User: The target is an aldehyde-activating protein from Gemmatimonadota.

Target sequence: MEQTHLHLTGRCLCGAVTYDCGAEPASVTYCHCDTCRRMTGSAFNIGVGVPAAELHVTGQVRGYQTAGQPDESAIREFCPDCGSPLFTRYPTMVFIKAGSLDDPTVVSPTRQIWTEMAVPWSRIPDGLTSHPRNGPSPWKSGTPRNDAGS

Starting antibody Fv, with each chain numbered sequentially: VH: EVQLVESGGGVVQPGGSLRLSCAASGFTLSSYPMHWVRQAPGKGLEWVSVIRPSSGITYYADSVKGRFSISRDDSKNSLYLQMNSLRTEDTALYYCAKELPYIEQGVTYHYGELDVWGQGTTVTVSS VL: QSVLTQPPSASGTPGQRVTISCSGSSSNIGTQYVNWYQQLPGTAPKLLIYSDNERPSGVPDRFSGSKSGTSASLAISGLQSEDEADYYCAALGRFARLVFGGGTKLTVL

Predicted starting complex, target first:
């Protein structure tokens, strides 16, 4: 059986930071939470979850970490030159901002989280698996293997 | 012992082609960004190209884009530079070089810091 | 015209301190690490300083790097005759392109 390899590449607006990842995404998720709105300047974020060990970044990023709930362990990374948001980094998993992909059509969101904070004027496709707050982790306890993220 | 050895240099006329090779030992070449850097006689260092370890994505200096192609063969632990449509200004000593990686919380970061160099192979483009 | 600007030459006598400058922009030195290479006559370049101010194993502590804004500096204290070499600064620029300075020929008098 032949395997299909999904190859993710992307960059910030100015190109000072580029990245690549060969792993299949564990999840592609709309996040409506207040933090995601402020960090992207958009109604929501679309995060592409990949194992940290599969992500290669060229160029320096700058990180921002908040100590408060709910994302106190996350580091939000952006280009220090142009400001483009790129990653939300956890110890074993990274969520790529889908808008930074060279070809964003290689992924498609299948779920949404924090729908209780969703702005009413920002309509997204019907039929997504939906959670009022955090849903199940794309990485179940144990190894970072495939999760059913649809 | 980590080592890089370049070969394939020579004398060629303008418009000609050459293929440079770089054999790596003591490390897995495909695990690191690998670079070509050149130095014209009596001149400074000029970056030429890089190939990334995971994706194999390539980048080129503007002066060689469209004419040069970097590649690797993982089974031979070797890096290559295919040089086409050569010009007299391509005359130089060509080095291959390995980049120093940084790993933080599982993510690999690359800052273009070249920790191992070969001794170079000479390319002369003259009529 | 190099994207990173270095003086073409520098000189000193044994025991002196010499500084080599490297000037760039926000798209390279301003946001990216600077590294320095030493090239002894007839040899390949050798990594001398990385991550602005770190020394690889085997590089004496009389070599030091620093950075302020879009400029970087290599300092060599206690200058020795074997320090006679060409010195290059480098940093990543945009689109994964590595940029070198034009080089500084250091002469030990």
């Amino acid at each position: 059986m032949e395997q299909t390899h999904l190859h993710l590449t992307g960059r910030c607006l100015c190109g000072a930071v580029t990245y690549d990842c060969g792993a299949e995404p564990a999840s592609v998720t709309y996040c409506h939470c207040d933090t995601c709105r402020r960090m992207t300047g958009s109604a929501f974020n679309i995060g592409v979850g990949v194992p940290a060990a599969e992500l290669h970044v060229t160029g320096q990023v700058r990180g921002y970490q908040t100590a408060g709930q709910p994302d106190e362990s996350a580091i939000r990374e952006f280009c220090p030159d142009c400001g483009s948001p790129l990653f939300t980094r956890y110890p074993t998993m990274v969520f790529i901002k889908a808008g930074s992909l060279d070809d964003p059509t290689v992924v498609s969101p299948t779920r949404q989280i924090w729908t209780e904070m969703a702005v009413p004027w920002s309509r997204i496709p019907d039929g997504l698996t939906s959670h009022p707050r955090n849903g199940p982790s794309p990485w179940k306890s144990g190894t970072p293997r495939n999760d059913a993220g649809s | 012992e980590v080592q890089l050895v370049e070969s394939g240099g020579g004398v060629v006329q303008p418009g000609g082609s050459l293929r440079l090779s770089c054999a790596a030992s003591g490390f897995t070449l495909s695990s690191y960004p690998m670079h070509w850097v050149r130095q014209a006689p009596g001149k400074g260092l000029e970056w030429v190209s890089v190939i990334r370890p995971s994706s194999g994505i390539t980048y080129y200096a503007d002066s060689v884009k469209g004419r040069f192609s970097i590649s690797r063969d993982d089974s031979k632990n070797s890096l290559y530079l295919q040089m086409n449509s050569l010009r007299t200004e391509d005359t130089a000593l060509y080095y291959c070089a390995k980049e120093l990686p940084y790993i933080e919380q599982g993510v690999t970061y690359h800052y273009g810091e070249l920790d191992v160099w070969g001794q170079g192979t000479t390319v002369t483009v003259s009529s | 015209q190099s994207v990173l600007t270095q003086p073409p030459s520098a000189s000193g006598t044994p025991g002196q301190r010499v500084t080599i400058s490297c000037s760039g922009s926000s798209s390279n030195i301003g946001t990216q690490y600077v590294n320095w290479y030493q090239q002894l006559p007839g040899t390949a370049p050798k990594l001398l300083i990385y991550s602005d101010n770190e020394r690889p194993s085997g590089v004496p502590d009389r070599f030091s790097g620093s950075k302020s804004g879009t400029s970087a500096s290599l300092a060599i204290s206690g200058l020795q005759s074997e320090d006679e070499a060409d010195y290059y600064c480098a940093a990543l620029g945009r689109f994964a392109r590595l940029v070198f300075g034009g080089g500084t020929k250091l002469t030990v008098l």

Model: All structures and effects described here come from computation, not from experiment.

User: What's the binding outcome of serine in place of heavy-chain Thr108?

Model: A large predicted reduction. Thr108, in CDR-H3, makes backbone hydrogen bonds with target Leu55 and Val57 and rests against His56. The serine variant has no reliable pose. Serine could make the same bonds, so threonine's branched shape may be what holds this backbone in line.

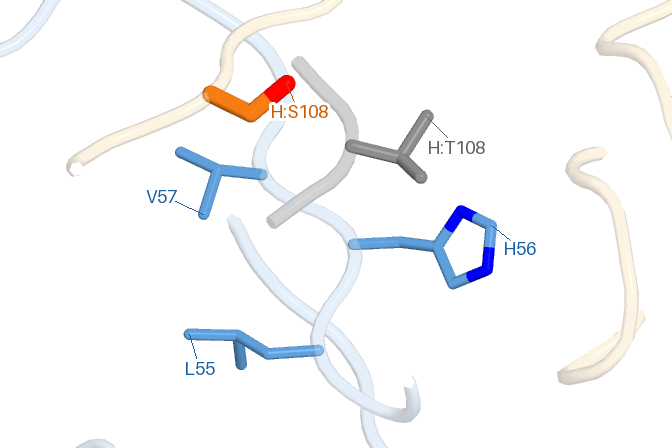
Serine (orange) in place of heavy-chain Thr108 (gray), overlaid on the reference pose beside target Leu55, His56 and Val57 (blue). The close-ups each come from a single predicted structure, whose polar contacts are dashed; some don't hold up in repeat predictions, and the text doesn't count them.

User: What's the likely effect of valine in place of heavy-chain Tyr109?

Model: Likely a large loss in binding. The tyrosine lies against target Val57 and hydrogen-bonds to Glu77 and Arg89. Valine is short and has no hydroxyl, which may explain why the variant cannot be placed with confidence.

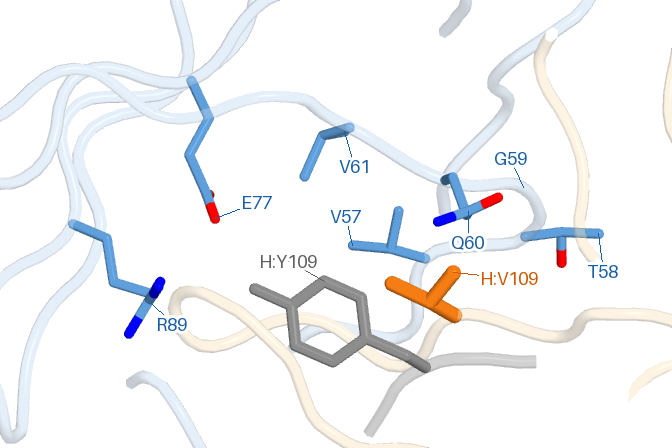
Valine in place of heavy-chain Tyr109, overlaid near target Val57, Glu77 and Arg89.

User: Glycine in place of heavy-chain Tyr111 would impair recognition of the target. True?

Model: True, recognition is predicted to suffer badly. Tyr111 covers target loop residues Gly59 and Gln60. Glycine removes that surface and may loosen CDR-H3, and no dependable pose emerges.

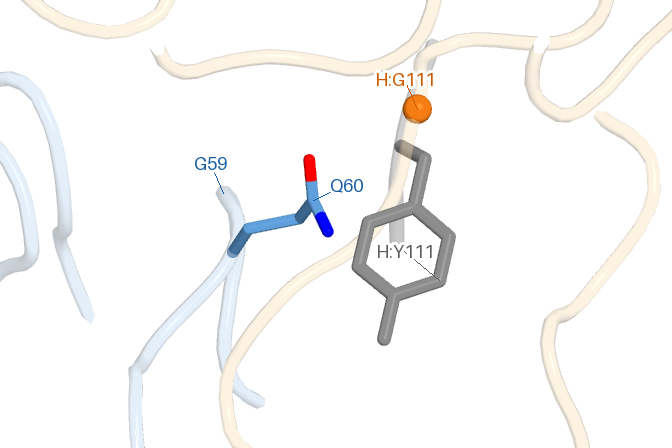
Glycine in place of heavy-chain Tyr111, overlaid near target Gly59 and Gln60.

User: How does the variant with methionine in place of heavy-chain Tyr109 compare with the reference, the best design so far?

Model: It is predicted to bind far more weakly, and its position is uncertain. Methionine is longer than valine but also cannot replace the hydroxyl's bonds to target Glu77 and Arg89. Hydrophobic bulk alone seems insufficient.

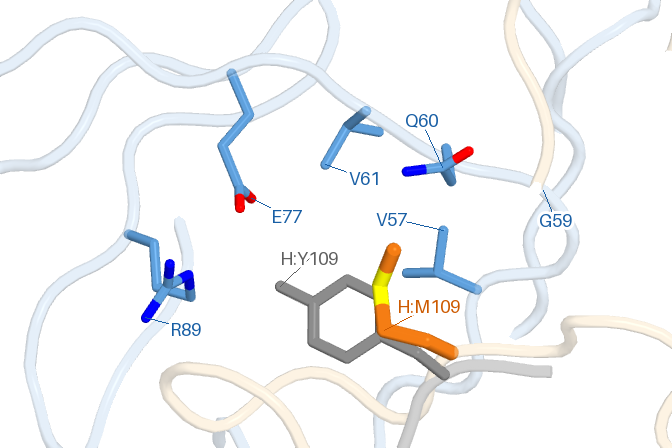
Methionine in place of heavy-chain Tyr109, overlaid near target Val57, Glu77 and Arg89.

User: Would aspartate in place of light-chain Phe95 strengthen the binder's grip?

Model: No, the modelled grip weakens sharply. Phe95, in CDR-L3, sits against target Arg11 and Gly15 and shares a backbone hydrogen bond with Gly15. Aspartate could in principle pair with the arginine, yet it yields no trustworthy pose, suggesting that the broad ring matters more.

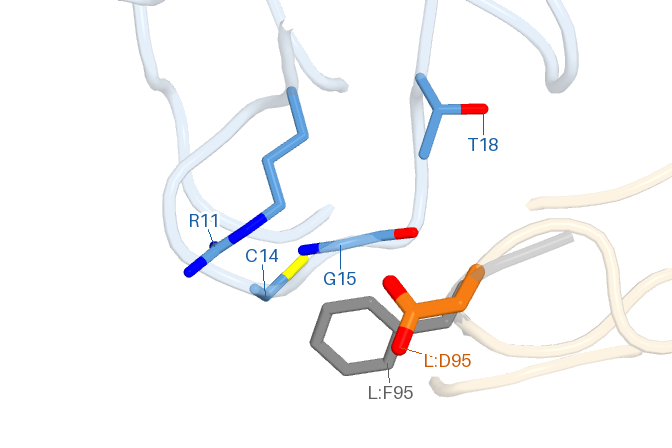
Aspartate in place of light-chain Phe95, overlaid near target Arg11 and Gly15.

User: What's the binding outcome of tyrosine in place of light-chain Gln32?

Model: A steep predicted reduction. Gln32, in CDR-L1, nestles against target Gly59 and Gln60 and hydrogen-bonds to the Gln60 backbone. The tyrosine variant has no clear placement, perhaps because a rigid ring cannot fit where the slender amide does.

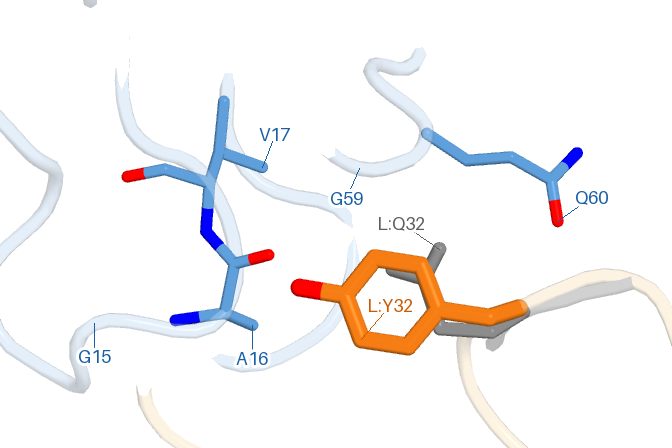
Tyrosine in place of light-chain Gln32, overlaid near target Ala16, Gly59 and Gln60.

User: What's the likely effect of arginine in place of heavy-chain Gly106?

Model: Likely a major loss in binding, with the pose left in doubt. Gly106 only brushes target Ala52 and Ala53, in a short helix. There may be no room for arginine, or CDR-H3 may need a bend that glycine allows.

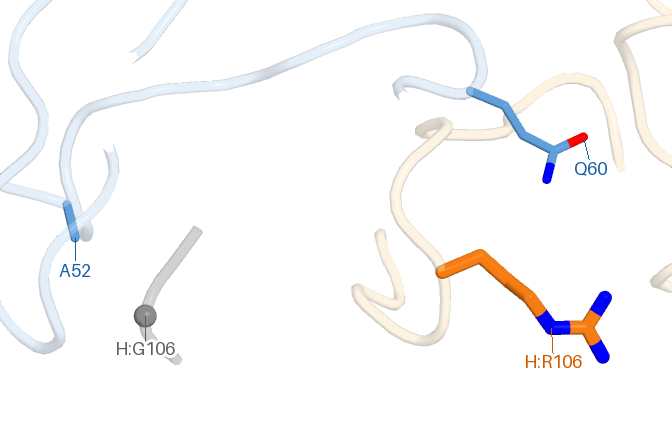
Arginine in place of heavy-chain Gly106, overlaid near target Ala52 and Gln60.

User: Glycine in place of light-chain Ala96 would impair recognition. True?

Model: Not true; predicted recognition improves, and this variant becomes the reference. Both residues only graze target Gly15, Thr18 and Thr58, while heavy-chain Ser55 loses its contact with target His7. These contacts don't explain the gain, though glycine may let CDR-L3 settle more comfortably.

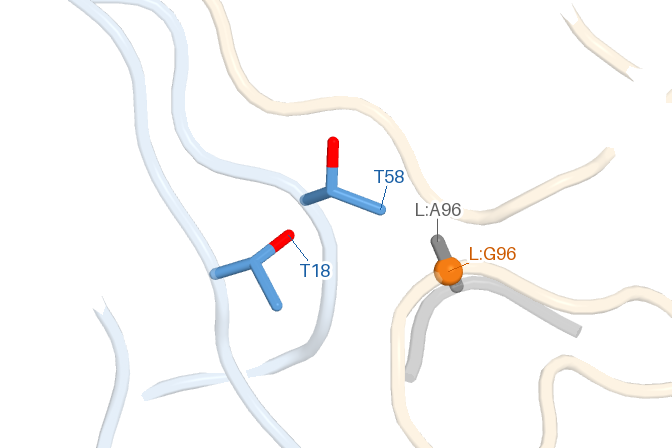
Glycine in place of light-chain Ala96, near target Thr18 and Thr58.

User: Describe how the variant with glycine in place of heavy-chain Gln105 binds compared with the reference.

Model: It is predicted to bind more tightly and becomes the new reference, keeping light-chain Gly96. Gln105 hydrogen-bonds to target Arg89 and leans on Pro91, whereas glycine merely skims these, Ala52 and Tyr90. Elsewhere, heavy-chain Arg52 gains contact with target Thr18. Possibly the glutamine costs more in crowding or loop strain than its hydrogen bond repays.

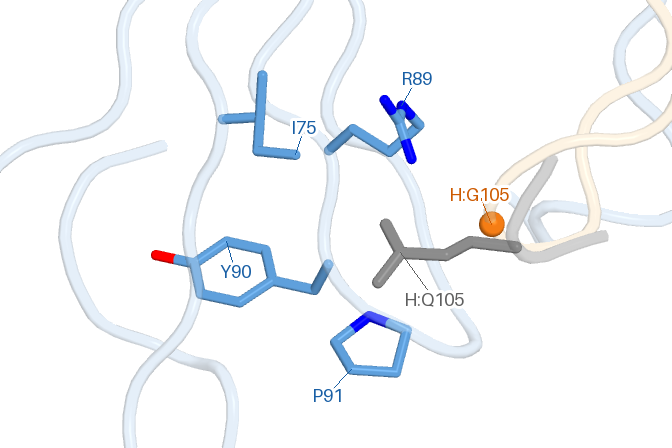
Glycine in place of heavy-chain Gln105, near target Arg89, Tyr90 and Pro91.

User: Would valine in place of heavy-chain Ile57 strengthen the grip?

Model: No, predicted binding stays roughly where it is, and the reference keeps isoleucine. Ile57, in CDR-H2, rests on target Thr9, while the shorter valine only just reaches Thr9 and Asp20. That packing apparently contributes little.

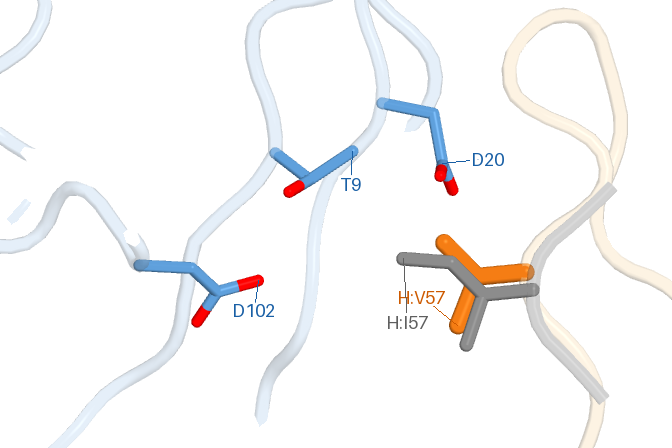
Valine in place of heavy-chain Ile57, near target Thr9 and Asp20.

User: What's the binding outcome of isoleucine in place of heavy-chain Gly106?

Model: A large predicted reduction. Glycine's light touch on target Ala52 and Ala53 gives way to an unreliable pose. Charged and hydrophobic replacements fare alike, which points to size or backbone shape as the constraint.

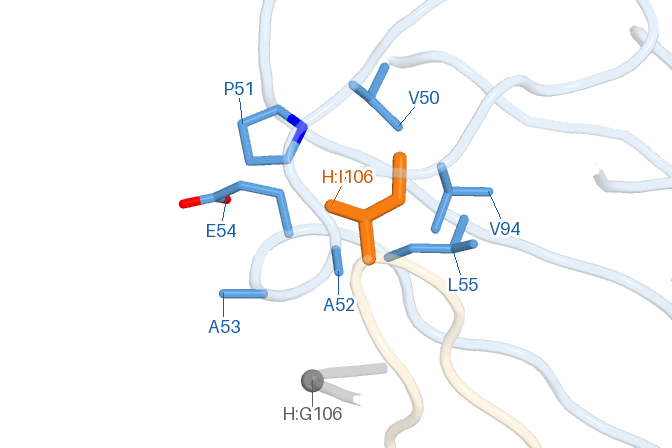
Isoleucine in place of heavy-chain Gly106, overlaid near target Ala52, Ala53 and Leu55.

User: What's the likely effect of tyrosine in place of heavy-chain Thr108?

Model: Likely a severe loss in binding, with no convincing placement. The ring may crowd target His56 and disturb the backbone pairing with Leu55 and Val57. Since the smaller serine also does poorly, threonine's particular size and branching seem to matter.

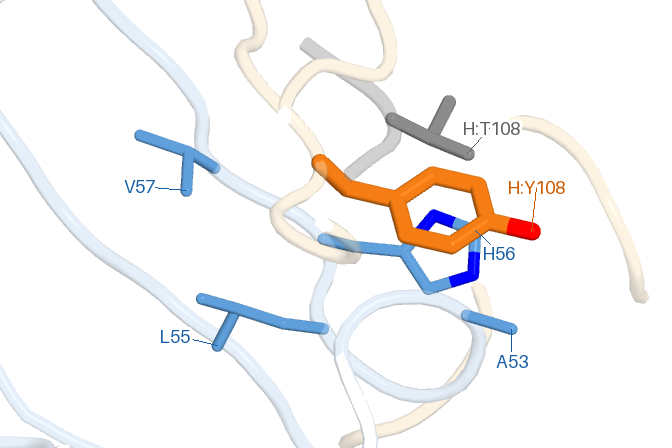
Tyrosine in place of heavy-chain Thr108, overlaid near target Leu55, His56 and Val57.

User: Proline in place of light-chain Leu92 would impair recognition. True?

Model: True, predicted recognition falls sharply. Leu92 presses against target Thr58, but proline makes no consistent contact. Heavy-chain Arg52 also loses its contact with target Thr18 and its hydrogen bond to the Tyr19 backbone. Proline may reshape CDR-L3 enough to shift the wider interface.

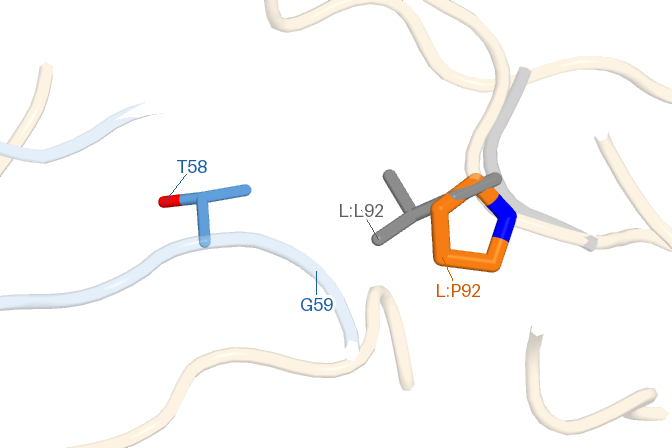
Proline in place of light-chain Leu92, near target Thr58 and Gly59.

User: Describe how the variant with glutamine in place of heavy-chain Tyr111 binds compared with the reference.

Model: It is predicted to bind much more weakly. Glutamine hardly reaches target Gly59 and Gln60, which tyrosine covers, and light-chain Tyr33 loses its hydrogen bond to Gln60. Heavy-chain Arg52 trades target Thr18 and Tyr19 for Thr58, and heavy-chain Ile57 picks up target Asp20, without making up the loss. Together with the glycine result, this suggests the position needs a broad ring.

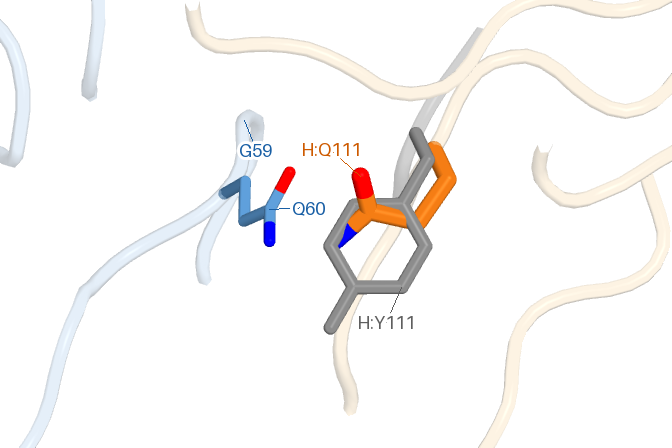
Glutamine in place of heavy-chain Tyr111, near target Gly59 and Gln60.

User: Which design is best overall, and what does this target want from a binder?

Model: The best has glycine in place of both light-chain Ala96 and heavy-chain Gln105. It is predicted to bind far better than the starting design, with a confidently modelled interface.

Its sequence is: VH: EVQLVESGGGVVQPGGSLRLSCAASGFTLSSYPMHWVRQAPGKGLEWVSVIRPSSGITYYADSVKGRFSISRDDSKNSLYLQMNSLRTEDTALYYCAKELPYIEGGVTYHYGELDVWGQGTTVTVSS VL: QSVLTQPPSASGTPGQRVTISCSGSSSNIGTQYVNWYQQLPGTAPKLLIYSDNERPSGVPDRFSGSKSGTSASLAISGLQSEDEADYYCAALGRFGRLVFGGGTKLTVL

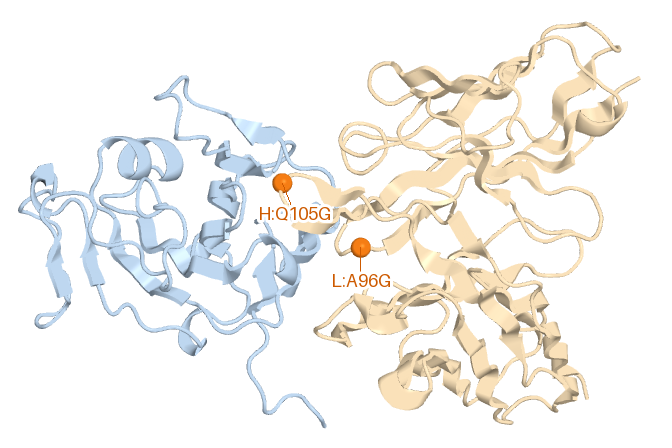
The final complex, with the target pale blue, the binder pale orange and the substituted positions as orange spheres.

The predictions favor a CDR-H3 whose backbone pairs with the target from Leu55 to Gly59, through heavy-chain Thr108 and His110. On the heavy chain, they favor branched threonine at 108, a tyrosine at 109 whose hydroxyl reaches target Glu77 and Arg89, and a ring at 111 over target Gly59 and Gln60.

On the light chain, they favor the amide of Gln32 at the target's Gln60 backbone, Leu92 against target Thr58, and aromatic Phe95 against target Arg11 and Gly15. Salt bridges from heavy-chain Arg52 to target Asp20 and from light-chain Arg94 to target Asp81 also appear in the model, though no trial substitutes those residues.

Glycine is preferred at heavy-chain 105 and 106 and light-chain 96, while heavy-chain 57 accepts isoleucine or valine. The predictions argue against bulk at heavy-chain 106 or 108 and light-chain 32, proline at light-chain 92, and giving up the rings at heavy-chain 109 and 111 or light-chain 95.